User: This site on the copper resistance protein CopC mixes opposite charges with exposed hydrophobic side chains, across strands and adjoining loops. How can a nanobody suit both kinds of chemistry?

Target sequence: MKSKSFLRFPAVLATLIVSLAAYAHTPLKTSSPAADSTVAQASAIEVEFNGPVRLVRLQVMQGEVEIPTEFSMNPEPVAAYRIDAPDIPAGKITVEWAAIGADGHTLTDTFSFTVDPNAAATAGN

Starting nanobody: QVQLVESGGGLVQVGGSLRLSCVVSGSAFGSNDIGWYRQAPGKRREMVADIFPGDITIYAGSVKGRFTISRDNAKKTSYLQMNNVKPEDTGVYYCRLIQRRSYWGQGTQVTVSS

Here is the predicted structure of the unmutated complex.
């Protein structure tokens, strides 16, 4: 009498494992100038995050030289920052930033762009 | 004119503690960011900890909860207290000050042994 072994088991096992949110390593939503872009000039750095953060560093560097900015810490978390930097020179510019997210985690990264005054000269005719 | 001198490196057993010091001369010190970076053989130099004006601190995820950065403005000195060290903490530790440019110390070796 072996006729009862098949009854209890609908042989359905659908295991759906969606692993992973691999976070891309772009914790910024956007920046201006954009990362890896070339612009004719820059006089401000804008950064936007996916949510409110407390920005604690924004430093503009050319090599080891710090370019002055008007950055100051804001005690209130916001999602977007504009920092005036009127003296950004031509060449490769690196922005170093750090922020504290709402969950208390530190976010830190760098991005670079190039200032080339001749970029606009080729766009005309 | 700005000089940074690290000290306090050496050999430390896994799970042990070590305190690094960075003495700064030629700078106002307390109005600047000062940080600790490290470089393991064959790897890029990485941020370990930074302290900002107002004594706001940040840490790399790999050291948060184990390392503490602090400073003494009267002595123009930053400290990195390294607790519960791991083999991956081995490397040369540098302090960095940004005042119109980056200034780096010469580094101090930390070696974690089992």
């Amino acid at each position: 009498m072996k006729s009862k072994s098949f009854l209890r088991f609908p042989a359905v096992l659908a295991t759906l494992i969606v692993s992973l949110a691999a976070y891309a390593h772009t914790p910024l939503k956007t920046s201006s100038p954009a990362a890896d872009s070339t612009v004719a000039q820059a006089s401000a750095i804008e950064v936007e995050f996916n949510g409110p953060v407390r920005l604690v560093r924004l430093q503009v560097m050319q090599g080891e030289v710090e370019i002055p900015t008007e950055f100051s810490m804001n005690p209130e978390p916001v999602a977007a920052y504009r920092i005036d930097a009127p003296d950004i020179p031509a060449g490769k510019i690196t922005v170093e930033w750090a922020a504290i997210g709402a969950d208390g985690h530190t976010l830190t990264d760098t991005f670079s762009f190039t200032v080339d005054p001749n970029a606009a000269a080729t766009a005309g005719n | 004119q700005v000089q940074l001198v690290e000290s306090g490196g050496g050999l430390v057993q896994v799970g042990g503690s070590l305190r690094l010091s960075c003495v700064v001369s030629g700078s106002a010190f307390g109005s600047n960011d000062i940080g600790w970076y490290r470089q393991a053989p064959g790897k890029r130099r990485e941020m370990v900890a930074d302290i900002f004006p107002g004594d706001i601190t940040i840490y790399a995820g790999s050291v948060k909860g184990r390392f503490t950065i602090s400073r003494d403005n009267a002595k123009k000195t930053s400290y990195l207290q390294m607790n519960n060290v791991k083999p991956e903490d081995t490397g040369v530790y540098y302090c960095r000050l940004i005042q119109r440019r980056s200034y780096w110390g010469q580094g101090t070796q930390v070696t974690v042994s089992s």

Expert: Every structure and binding effect discussed here is a computational prediction, not a measurement. Numbering runs sequentially along each chain, without an antibody scheme.

At the start, the binder's CDR2 rests against target Val56, Arg57 and Met73, while CDR3 follows the target loop from Glu64 to Glu66. Each candidate changes the binder and is compared with the template, the best design so far.

User: Is there any binding benefit from D33N with R100P?

Expert: None. The pair is a large predicted liability. In the template, Asp33 in CDR1 hydrogen-bonds to target Gln59, and the backbone of Arg100 in CDR3 bonds to target Glu66. The candidate cannot be placed reliably. Proline has no backbone NH to donate, which could explain this, but the lost charge at 33 may also matter.

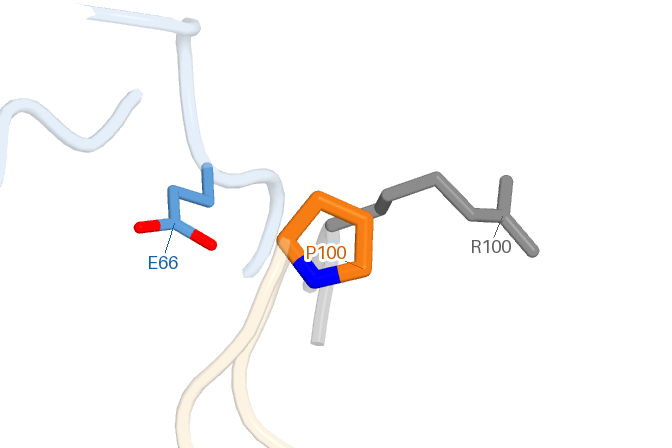
R100P overlaid on the template's pose near target Glu66, with the old side chain gray, the new one orange and target residues blue. Dashes in these pictures mark polar contacts in a single prediction; the discussion ignores those that don't recur across predictions.

User: Does S102Y render the binder less effective at binding the target?

Expert: No, it is predicted to be more effective, and becomes the template. Tyrosine at this CDR3 position gives up serine's side-chain hydrogen bond to target Glu64 but keeps the backbone pairing and packing there. It also lies against target Met61 and hydrogen-bonds to target Glu96, so its longer reach probably helps. Meanwhile, binder Asp33 trades its bond to target Gln59 for a salt bridge with target Arg57.

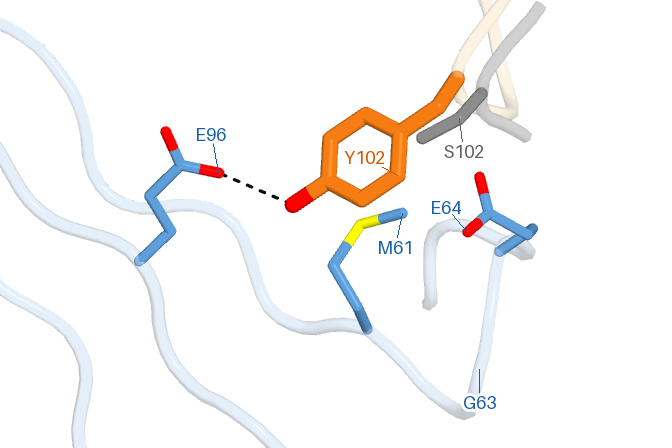
S102Y beside target Met61, Glu64 and Glu96.

User: How's binding affected by I98L?

Expert: Very negatively, in the prediction. Ile98 in CDR3 sits against target Gln59, and with leucine no dependable binding mode emerges. The two side chains are isomers, so the cause may be shape: isoleucine branches nearer the backbone, which favors an extended chain.

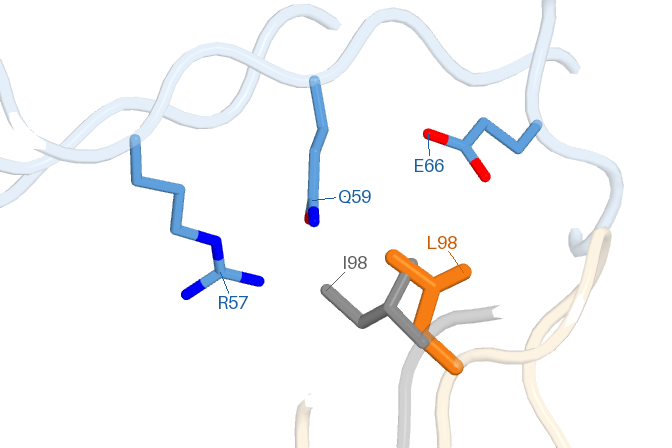
I98L near target Arg57, Gln59 and Glu66.

User: Can F52G with Q99R be regarded as beneficial for engaging the target?

Expert: No, it is modelled as highly detrimental. Phe52 in CDR2 covers target Val56, Arg57 and Met73, whereas Gln99 in CDR3 only grazes target Glu66. The candidate's placement is uncertain. Removing the ring plausibly leaves that patch bare, though the added arginine may share the blame.

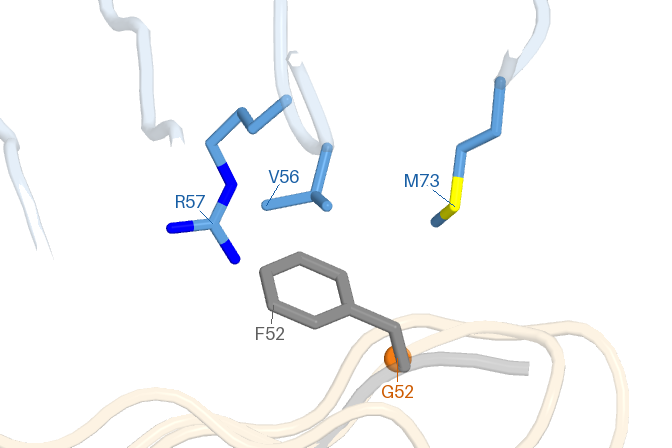
F52G overlaid on the template's pose by target Val56, Arg57 and Met73.

User: Explain briefly how D33F with R96K changes binding.

Expert: It sharply erodes predicted binding. Binder Asp33 pairs with target Arg57, and Arg96 in CDR3 pairs with target Glu96, despite lying near Arg57's like charge. No convincing complex remains. Phenylalanine cannot form the first salt bridge, and lysine may fit the second poorly.

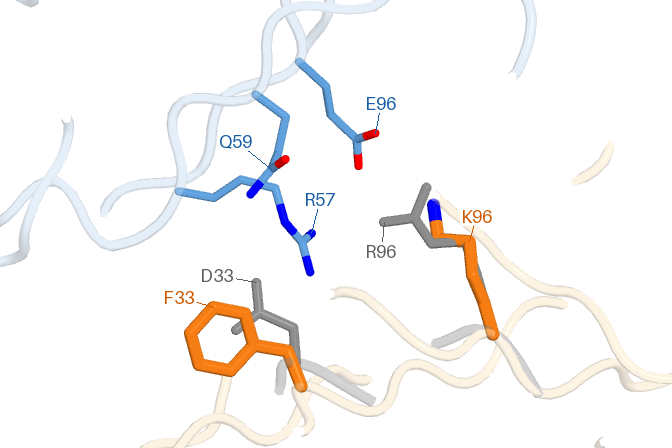
R96K and D33F overlaid on the template's pose by target Arg57, Gln59 and Glu96.

User: Any binding benefit from P53G with I56Y?

Expert: None; the computed result is far worse. In the template's CDR2, Pro53 skims target Met73, and Ile56 only brushes target Arg54, Val56, Met73 and Ile100. Such light contacts do not explain why the candidate lacks a reliable fit. Glycine may loosen the loop, or tyrosine's hydroxyl may be awkward to bury.

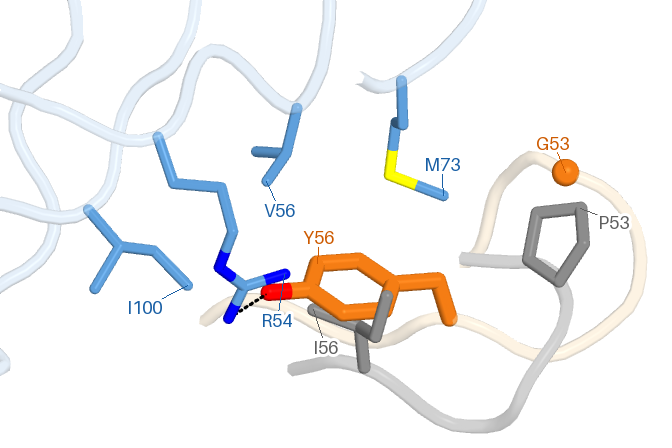
I56Y and P53G near target Arg54, Val56, Met73 and Ile100.

User: Does R96H make the binder less effective?

Expert: Yes, it is predicted to be much less effective, with no trustworthy placement. Histidine is shorter than arginine and mostly neutral, so it probably cannot keep the salt bridge to target Glu96. That bridge seems to outweigh any repulsion from target Arg57.

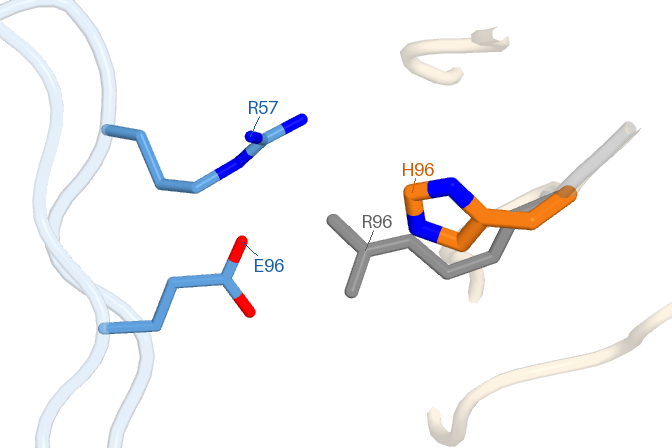
R96H overlaid on the template's pose by target Arg57 and Glu96.

User: How's binding affected by R100E with Y102L?

Expert: Negatively, by a large predicted margin. Binder Arg100 holds target Glu66 through its backbone, and binder Tyr102 contacts target Met61, Glu64 and Glu96. The new contacts are uncertain. Glutamate may be repelled by the acidic loop, and leucine has no hydroxyl to offer Glu96.

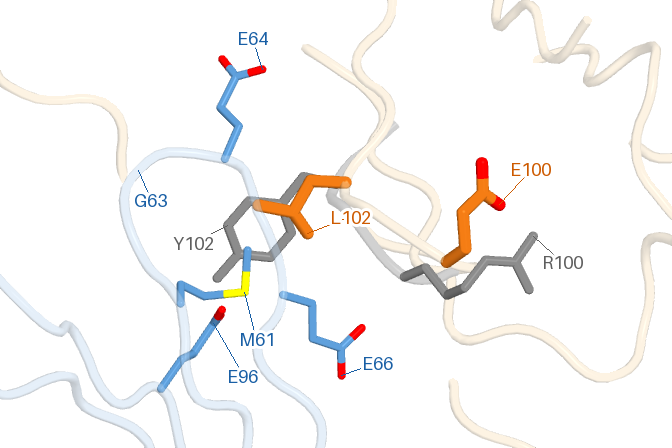
Y102L and R100E near target Met61, Glu64, Glu66 and Glu96.

User: Can I56W with I98D be regarded as beneficial?

Expert: No, it is expected to be very detrimental, and no clear binding mode appears. Aspartate replaces binder Ile98's packing against target Gln59 with a charge near target Glu66, probably a poor match. Tryptophan may also be too bulky where binder Ile56 makes only glancing contact.

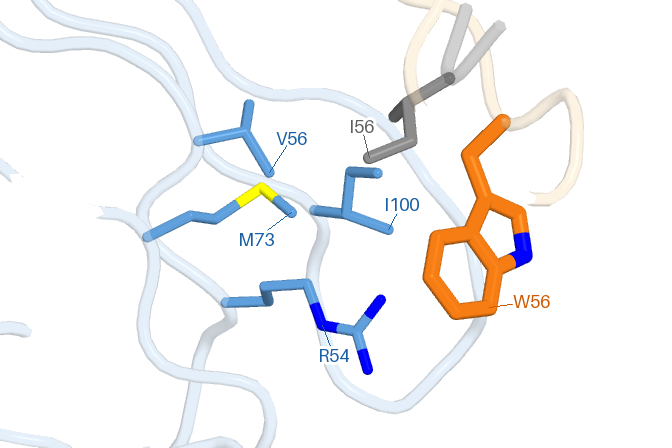
I56W near target Arg54, Val56, Met73 and Ile100.

User: How does I98L with Y102V change binding?

Expert: It severely erodes modelled binding. Neither position 98's contact with target Gln59 nor those of 102 with target Met61, Glu64 and Glu96 can be located reliably. I98L does comparable damage alone, so this says little about valine.

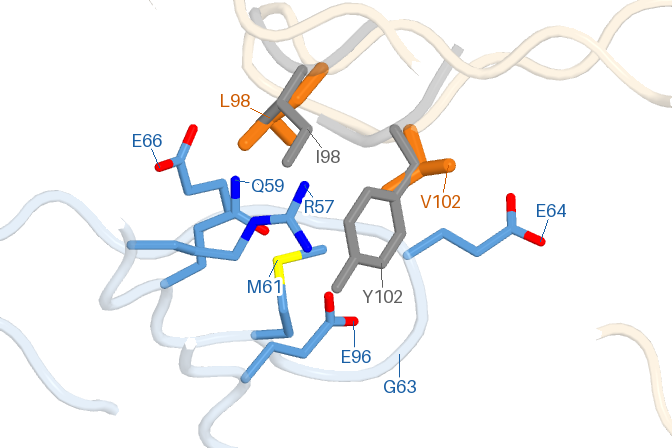
Y102V and I98L near target Gln59, Met61, Glu64 and Glu96.

User: Any binding benefit from F52L with R100G?

Expert: No real benefit or harm is predicted, so the template stays. Binder Leu52 keeps contact with target Val56 and Arg57 but not Met73, and binder Ile58 loses its packing against target Ile100. Binder Gly100 retains the backbone hydrogen bonds to target Glu66, suggesting that the arginine side chain is dispensable.

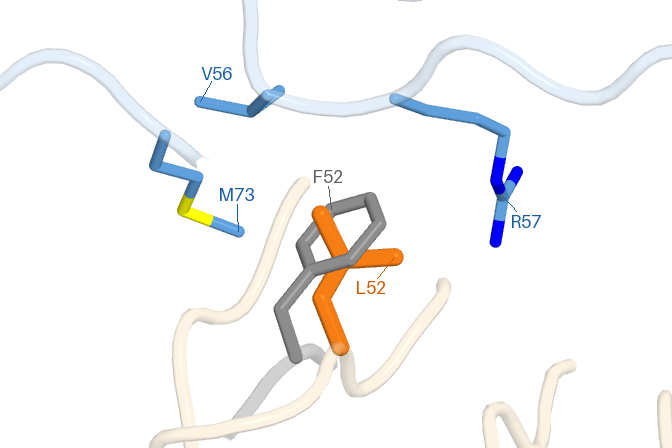
F52L beside target Val56, Arg57 and Met73.

User: Does I56L with R100G render the binder less effective?

Expert: No, more effective in the prediction, and both changes enter the template. Binder Leu56 settles against target Val56 and Met73, which isoleucine hardly reaches, while Gly100 preserves the backbone bonds to target Glu66. Closer hydrophobic packing is a likely explanation, although neither change is tested alone.

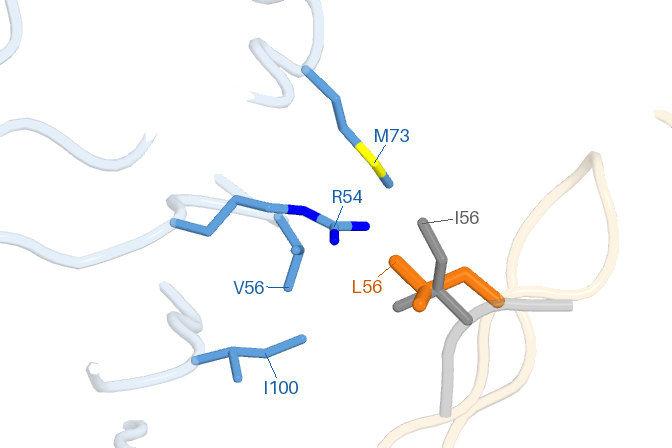
I56L beside target Arg54, Val56, Met73 and Ile100.

User: How's binding affected by F52L with Y102M?

Expert: Positively, as computed, and both are carried forward. Binder Leu52 touches target Val56 and Met73 but loses phenylalanine's contact with Arg57. Binder Met102 drops the hydrogen bond to target Glu96, while still lying against target Met61 and Glu64 and pairing with the latter's backbone.

Elsewhere in the binder, Asp33 regains its bond to target Gln59, Ile98 meets target Glu66, and Arg101 forms a salt bridge with target Glu64. The gain may come from this wider adjustment, and cannot be assigned to either change.

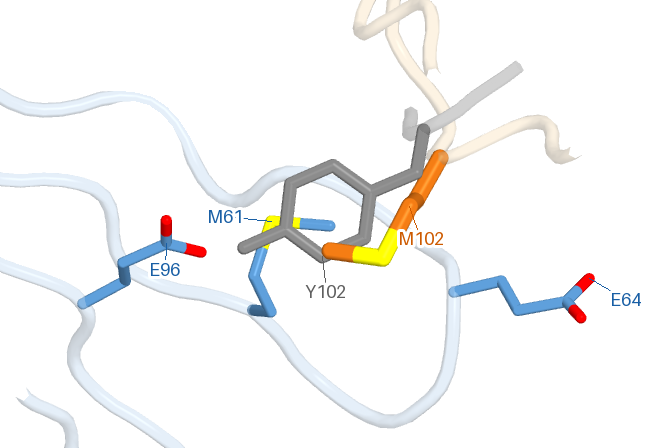
Y102M beside target Met61, Glu64 and Glu96.

User: Can D33W with R96K be considered beneficial for engagement?

Expert: No, it is strongly detrimental in the model, leaving no credible placement. Binder Asp33 engages target Arg57 and Gln59, and a bulky, neutral tryptophan is unlikely to substitute. Lysine keeps the charge of binder Arg96 but lacks its forked hydrogen-bonding group, which may matter to target Glu96.

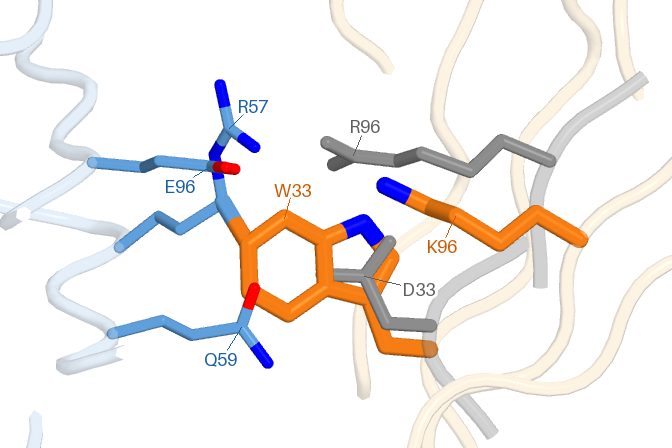
D33W and R96K near target Arg57, Gln59 and Glu96.

User: Explain briefly how D33L with G100P changes binding.

Expert: It greatly erodes predicted binding, and the bound arrangement is unresolved. Leucine cannot reproduce aspartate's polar contacts with target Arg57 and Gln59. Proline could disrupt the backbone pairing that glycine makes with target Glu66. Either might be enough.

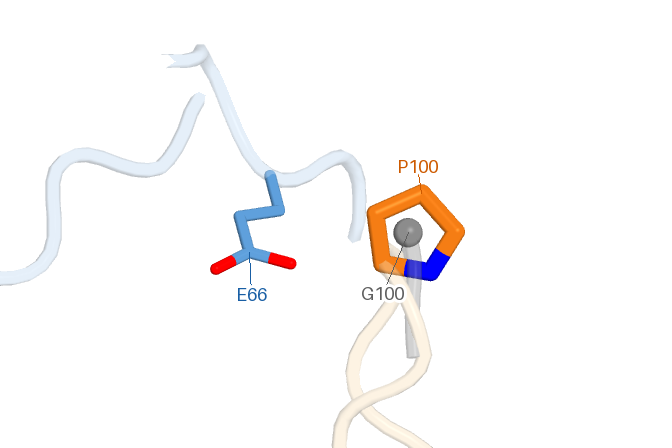
G100P overlaid on the template's pose by target Glu66.

User: Any binding benefit from P53L with L56F?

Expert: Yes, a predicted benefit, and this becomes the template. Binder Leu53 rests on target Met73, which proline merely skims. Binder Phe56 keeps leucine's contacts with target Val56 and Met73 and extends to Arg54 and Ile100, while binder Leu52 now meets target Arg57. Together, the larger nonpolar side chains appear to cover this patch more fully.

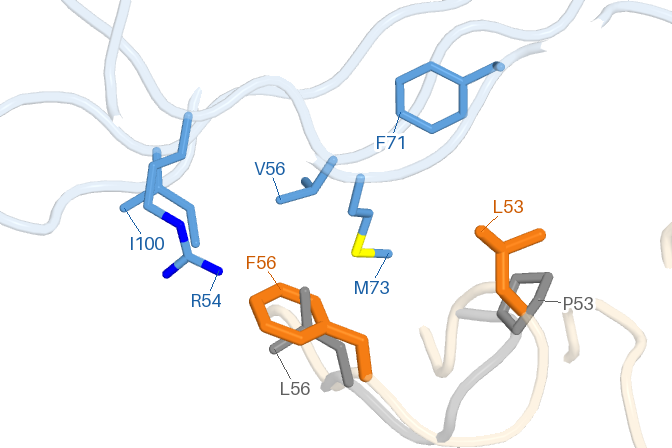
L56F and P53L near target Arg54, Val56, Phe71, Met73 and Ile100.

User: Does M102R make the binder less effective?

Expert: Yes, it is predicted to be less effective, so methionine stays. Arginine keeps methionine's contacts and adds salt bridges to target Glu64 and Glu96. However, binder Arg101 loses its own bridge to Glu64, and binder Ile98 comes away from target Gln59. The neighboring arginines may compete, and the new bridges may not repay the cost of stripping water from the charges.

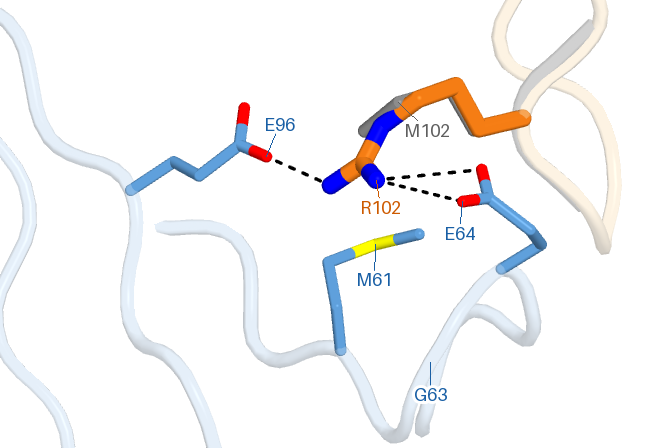
M102R beside target Met61, Glu64 and Glu96.

User: How's binding affected by D50E with M102G?

Expert: Very negatively, according to the prediction, with no dependable complex. Asp50 in CDR2 forms a salt bridge with target Arg57, and the longer glutamate may misplace that charge. Glycine removes the side chain lying against target Met61 and Glu64. The two effects cannot be separated.

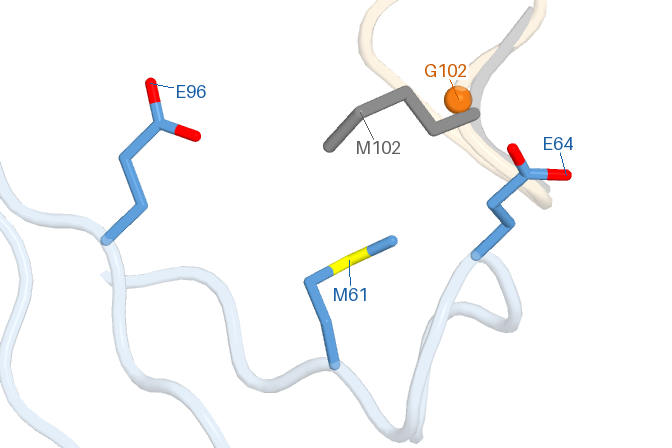
M102G overlaid on the template's pose by target Met61, Glu64 and Glu96.

User: Which design comes out best overall?

Expert: The one carrying F52L, P53L, I56F, R100G and S102M relative to the start. It is predicted to bind far better than the starting nanobody, and its interface is modelled with confidence.

Final sequence: QVQLVESGGGLVQVGGSLRLSCVVSGSAFGSNDIGWYRQAPGKRREMVADILLGDFTIYAGSVKGRFTISRDNAKKTSYLQMNNVKPEDTGVYYCRLIQGRMYWGQGTQVTVSS

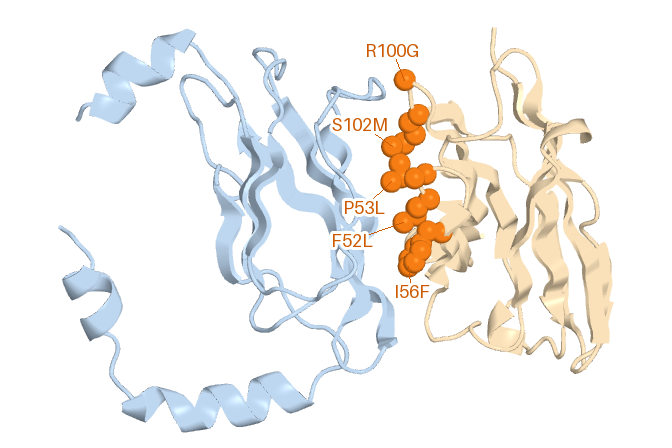
The whole final complex, with the target pale blue, the binder pale orange and side chains that differ from the start as orange spheres.

User: What does this target want from a binder?

Expert: The predictions favor a charged center flanked by nonpolar packing. Binder Asp33 and Asp50 pair with target Arg57, and binder Arg96 with target Glu96. The evidence is most direct for Arg96, since the aspartates change only alongside other positions.

In CDR2, they favor Leu52, Leu53 and Phe56 over the patch around target Val56 and Met73. In CDR3, they favor Ile98 against target Gln59, a backbone at 100 free to bond with target Glu66, Arg101 beside target Glu64, and a long, uncharged side chain at 102 that reaches target Met61.

They argue directly against histidine at 96, leucine at 98 and arginine at 102. From paired changes only, they also caution against replacing either aspartate, putting proline at 100, or cutting 52, 53 or 102 down to glycine.